# An antibody Fv against a Pseudomonas DUF551 protein

The target is a DUF551 domain-containing protein from Pseudomonas, and the sequence here may be a single domain of it. Its site spans strands and loops that mix acidic, basic and aromatic side chains.

Target sequence: MSQWIKCSDRLPGDELDGMMVIVAVQHCRRGLIAEADIWRKGKRKGSFDFWSKATHWQPLPAPPDADELEQQAQHQGKAVKP

Starting Fv: VH: QVQLQESGPGLVKPSETLSLTCTVSGFLSIEYSWHWVRQAPGKGLEWLGVIRVFGASKYNTPFTSRLTISVDTSKNQFSLKLSSVTAADTAVYYCARSYEKAIDHWGQGTLVTVSS VL: EIVLTQSPDFQSVTPKEKVTITCRASQSVEDFLHWYQQKPDQSPKLLIKHASTLVSGIPSRFSGSGSGTDFTLTINSLEAEDAATYYCQQTSSDTWTFGQGTKLEIK

Numbering is sequential along each chain, without an antibody scheme. The target's strands present M20, E35, D37, R40 and S47, while its loops contribute H27 to R30, G42 to K45 and D49 to K53. Every structure and binding outcome here is computed, and none is measured. Each trial makes one substitution in the incumbent, the best design so far.

## CDR-H1 and CDR-H3

Trial 1 is heavy-chain S33F, and predicted affinity is essentially unaltered. In CDR-H1, serine only grazes target F50, whereas phenylalanine rests against both D49 and F50. However, heavy-chain F54 loses its packing with target M20 and A36, and heavy-chain K101 loses its hydrogen bond to target S52. Gains and losses may cancel. The starting design remains the incumbent.

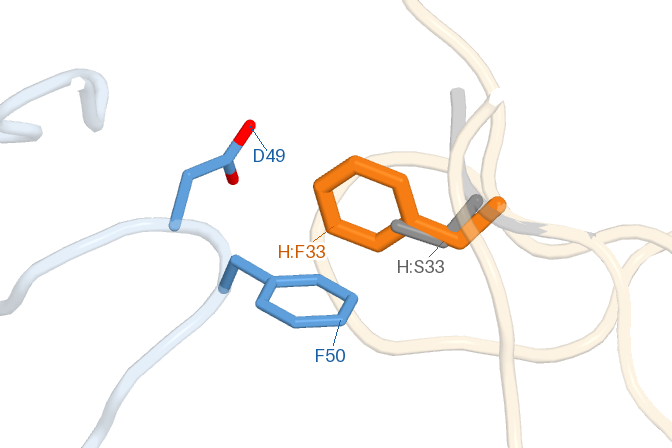
Heavy-chain S33F beside target D49 and F50, with the old side chain gray, the new one orange and target residues blue. These views use one predicted model apiece and draw its polar contacts as dashes; only those that persist from model to model count as bonds in the text.

In trial 2, with heavy-chain E100W, predicted binding improves. This CDR-H3 glutamate makes only glancing contact with target R40 and D49, while tryptophan packs against both and against S47. The broad ring probably covers this surface better, and it removes a negative charge near D49. Elsewhere, light-chain F32 meets target S47 and light-chain S52 hydrogen-bonds to target K43, although heavy-chain F54 and T64 lose packing. E100W is carried forward.

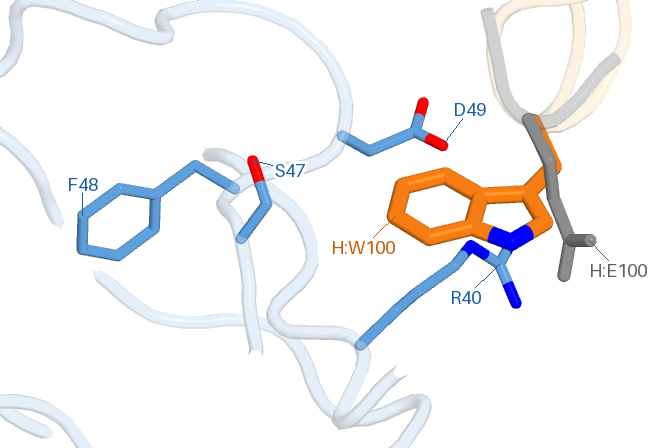
Heavy-chain E100W with target R40, S47, F48 and D49.

Trial 3, heavy-chain K101L, is predicted to lose to the incumbent on binding. This CDR-H3 lysine hydrogen-bonds to target S52 and the F48 backbone while lying against D49. Leucine has no side-chain donor and merely brushes the area. Heavy-chain W100 also trades target D49 for G42, and light-chain S92 loses its backbone hydrogen bond to target S52. Lysine stays.

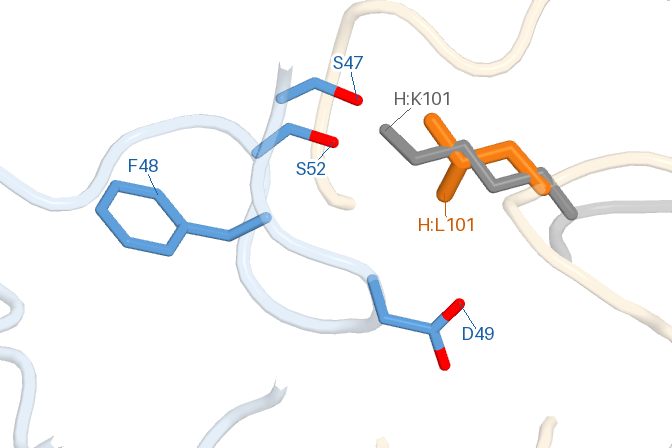
Heavy-chain K101L with target S47, F48, D49 and S52.

## Around target S52

For light-chain S92I, trial 4, computed affinity is about the same. Serine and isoleucine make the same hydrogen bond from the CDR-L3 backbone to target S52, which may explain the tolerance. Heavy-chain I30 gains contact with target M20, while light-chain F32 and S52 let go of target S47 and K43. The substitution is not kept.

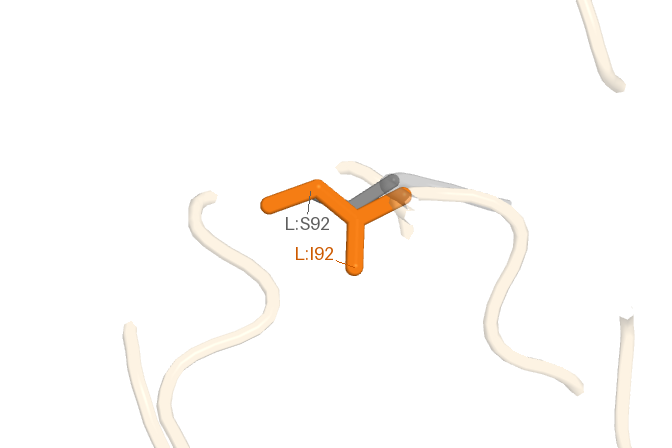
Light-chain S92I, with no target residue near enough to draw.

With heavy-chain K101I in trial 5, modelled binding worsens. Isoleucine replaces the lysine's hydrogen bonds with no stable contact, and light-chain S92 again loses its bond to target S52. New contacts from heavy-chain W100 and T64 apparently cannot compensate. Together with leucine, this suggests that a hydrocarbon cannot stand in for the charged amine among these polar groups. The incumbent stands.

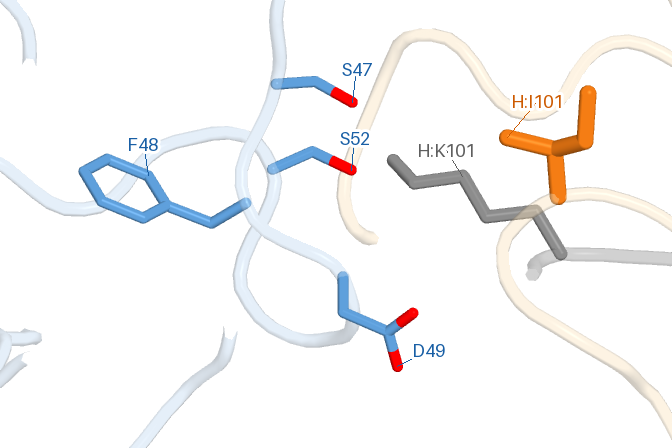
Heavy-chain K101I with target S47, F48, D49 and S52.

## CDR-H2 and the acidic strand

Trial 6, heavy-chain R52W, is expected to bind less well than the incumbent. Arginine forms salt bridges with target E35 and D37 and hydrogen-bonds to the A36 backbone. Tryptophan lies against target A36, D37, I38 and F50 but makes none of those polar links, and the backbone bond from heavy-chain A56 to target E35 also goes. Extra packing seems a poor exchange for charge pairing here, so arginine stays.

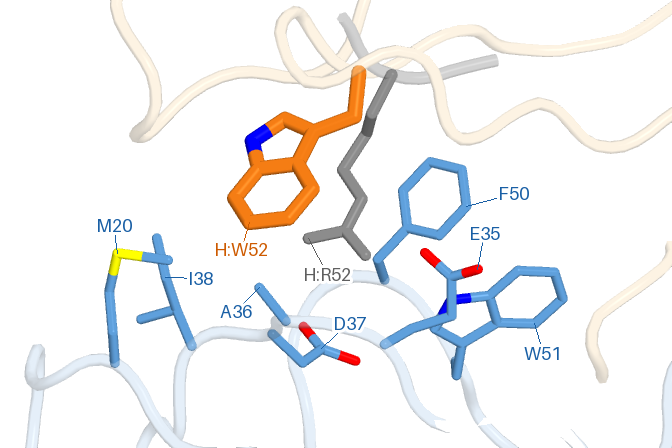
Heavy-chain R52W with target residues including E35, A36, D37, I38 and F50.

## The light-chain loops

Trial 7, light-chain S52G, leaves predicted affinity roughly unaltered. Glycine removes the hydrogen bond from this CDR-L2 serine to target K43. A bond to a flexible loop lysine may be worth little when water can take its place. The incumbent keeps serine.

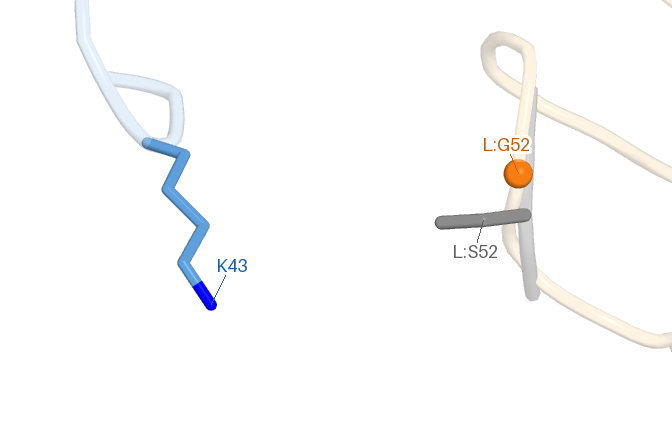
Light-chain S52G with target K43.

In trial 8, with light-chain S92D, computed binding improves. The contacts do not explain why: serine's backbone hydrogen bond to target S52 gives way to a faint touch. Since isoleucine brought no gain here, one possibility is that the negative charge suits nearby target K53. S92D joins the incumbent.

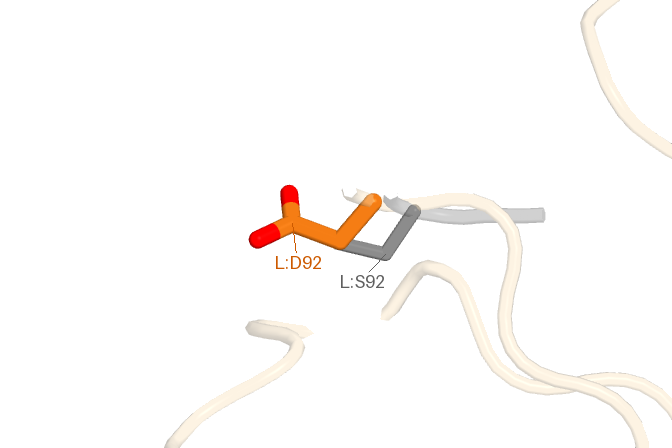
Light-chain S92D, with no target residue within drawing range.

Trial 9, light-chain S52T, is predicted to tie with the incumbent. Threonine retains a hydroxyl and the hydrogen bond to target K43. Neither removing this bond nor preserving it with a larger side chain makes much difference, and serine remains.

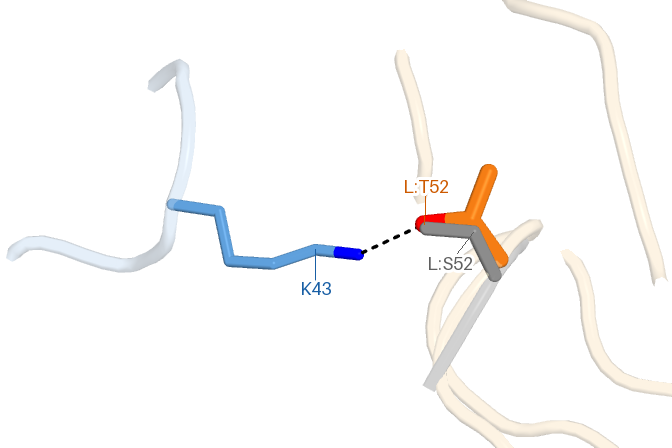
Light-chain S52T with target K43.

For light-chain D94P, trial 10, predicted affinity is compromised. The CDR-L3 aspartate nestles against target W51, S52 and K53 and hydrogen-bonds to the backbone of the latter two. Proline keeps only the K53 packing, and heavy-chain K101 loses its bond to target S52. Proline's side chain cannot accept hydrogen bonds, and its rigid ring may also distort the loop. Aspartate stays.

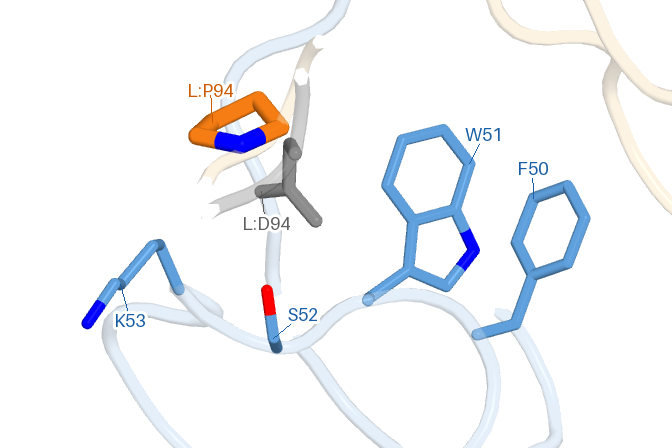
Light-chain D94P with target F50, W51, S52 and K53.

## CDR-H2 and the CDR3 loops

With heavy-chain R52K in trial 11, modelled binding holds. Lysine keeps the salt bridge to target D37 and the packing against F50, but gives up the links to E35 and A36. In the framework, heavy-chain T64 and T68 pick up target C28 and R29, respectively. Set beside tryptophan, this suggests that positive charge matters more than arginine's exact shape. The incumbent is unchanged.

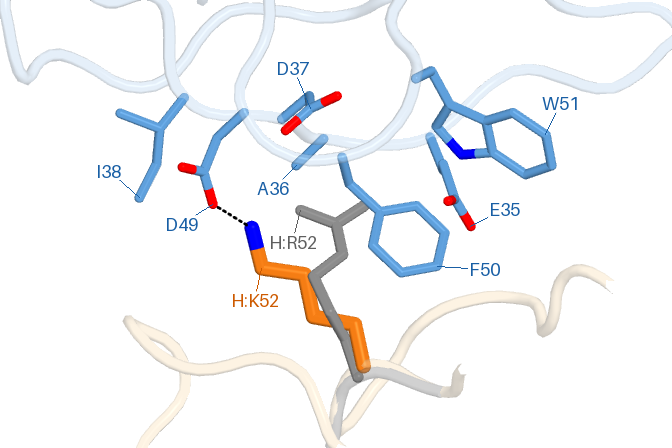
Heavy-chain R52K with target residues including E35, A36, D37 and F50.

Trial 12, light-chain T91V, comes out level with the incumbent in predicted binding. Both residues only skim target S52, so exchanging a hydroxyl for a methyl at this CDR-L3 position probably has little to act on. Threonine is retained.

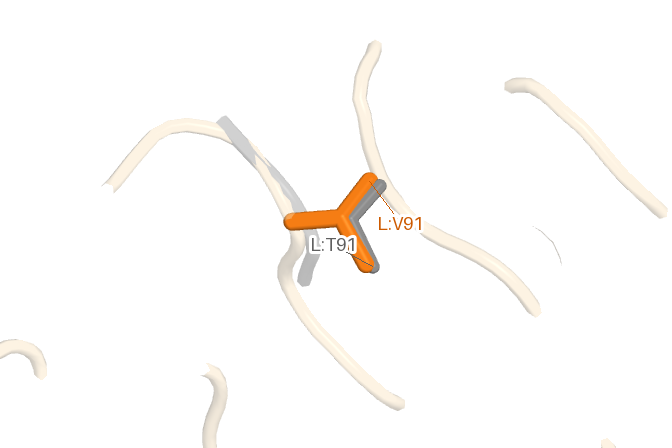
Light-chain T91V, with no target residue close enough to show.

For heavy-chain S57A, trial 13, computed affinity is improved. The hydrogen bond from the CDR-H2 backbone to target H27 persists, and the changes occur around it. Heavy-chain A56 now packs against target R30, heavy-chain Y59 hydrogen-bonds to target R29, and heavy-chain T64 meets target C28. The smaller side chain may let this region settle closer to the target loop. S57A is carried forward.

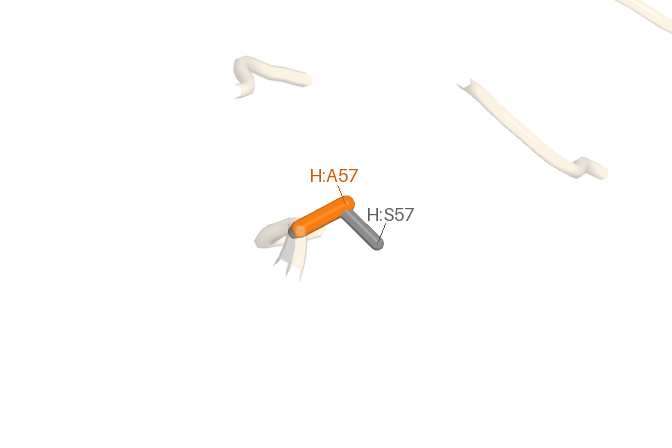
Heavy-chain S57A, with no target residue near enough to draw.

In trial 14, with light-chain S93W, predicted binding holds. This CDR-L3 serine scarcely reaches target S52 and K53, whereas tryptophan leans on K53. Contact with a mobile lysine may bury too little of the ring to help. The substitution is not kept.

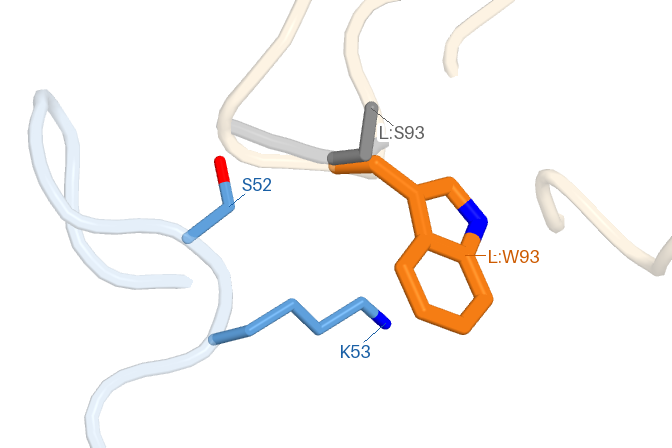
Light-chain S93W with target S52 and K53.

Trial 15 repeats heavy-chain K101L on the updated incumbent, and it is predicted to lose on binding. Lysine's hydrogen bonds to target S47, S52 and the F48 backbone give way to marginal contacts. Heavy-chain W100 gains a hydrogen bond to target S47 but stops packing against S47 and D49. New backbone bonds from light-chain T91 and D92 do not appear to make up for the missing amine. Lysine stays.

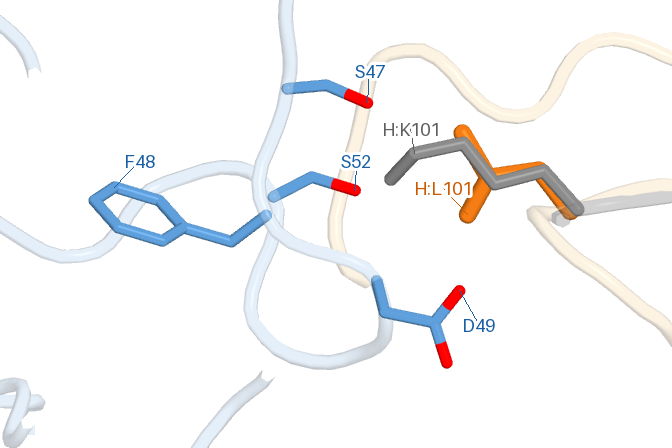
Heavy-chain K101L with target S47, F48, D49 and S52.

## The whole interface

The best design combines heavy-chain E100W and S57A with light-chain S92D. It is predicted to bind far better than the start, and its interface is modelled with confidence. In this model, light-chain D92 forms a salt bridge with target K53, consistent with the charge explanation for trial 8.

Final Fv: VH: QVQLQESGPGLVKPSETLSLTCTVSGFLSIEYSWHWVRQAPGKGLEWLGVIRVFGAAKYNTPFTSRLTISVDTSKNQFSLKLSSVTAADTAVYYCARSYWKAIDHWGQGTLVTVSS VL: EIVLTQSPDFQSVTPKEKVTITCRASQSVEDFLHWYQQKPDQSPKLLIKHASTLVSGIPSRFSGSGSGTDFTLTINSLEAEDAATYYCQQTDSDTWTFGQGTKLEIK

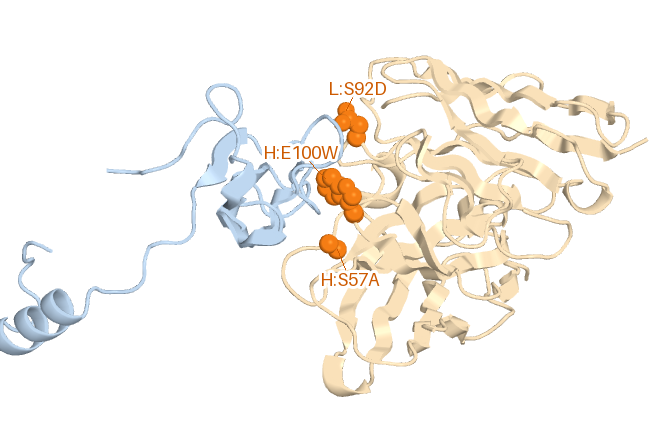
The final complex, with the target pale blue, the binder pale orange and side chains that differ from the start as orange spheres.

On the heavy chain, the predictions favor arginine or lysine at 52, facing the target's acidic strand, and lysine at 101, donating hydrogen bonds around target F48 and S52. They favor tryptophan at heavy-chain 100, across target R40, S47 and D49, and alanine over serine at heavy-chain 57. Heavy-chain V50 and K58 also cover target F50, although no trial varies them.

On the light chain, they favor aspartate at 92, near target K53, and at 94, against the target's loop backbone. Light-chain 52, 91 and 93 tolerate the substitutions tried without benefiting. The changes to avoid are those that trade central polar contacts for nonpolar ones: tryptophan at heavy-chain 52, leucine or isoleucine at heavy-chain 101, and proline at light-chain 94.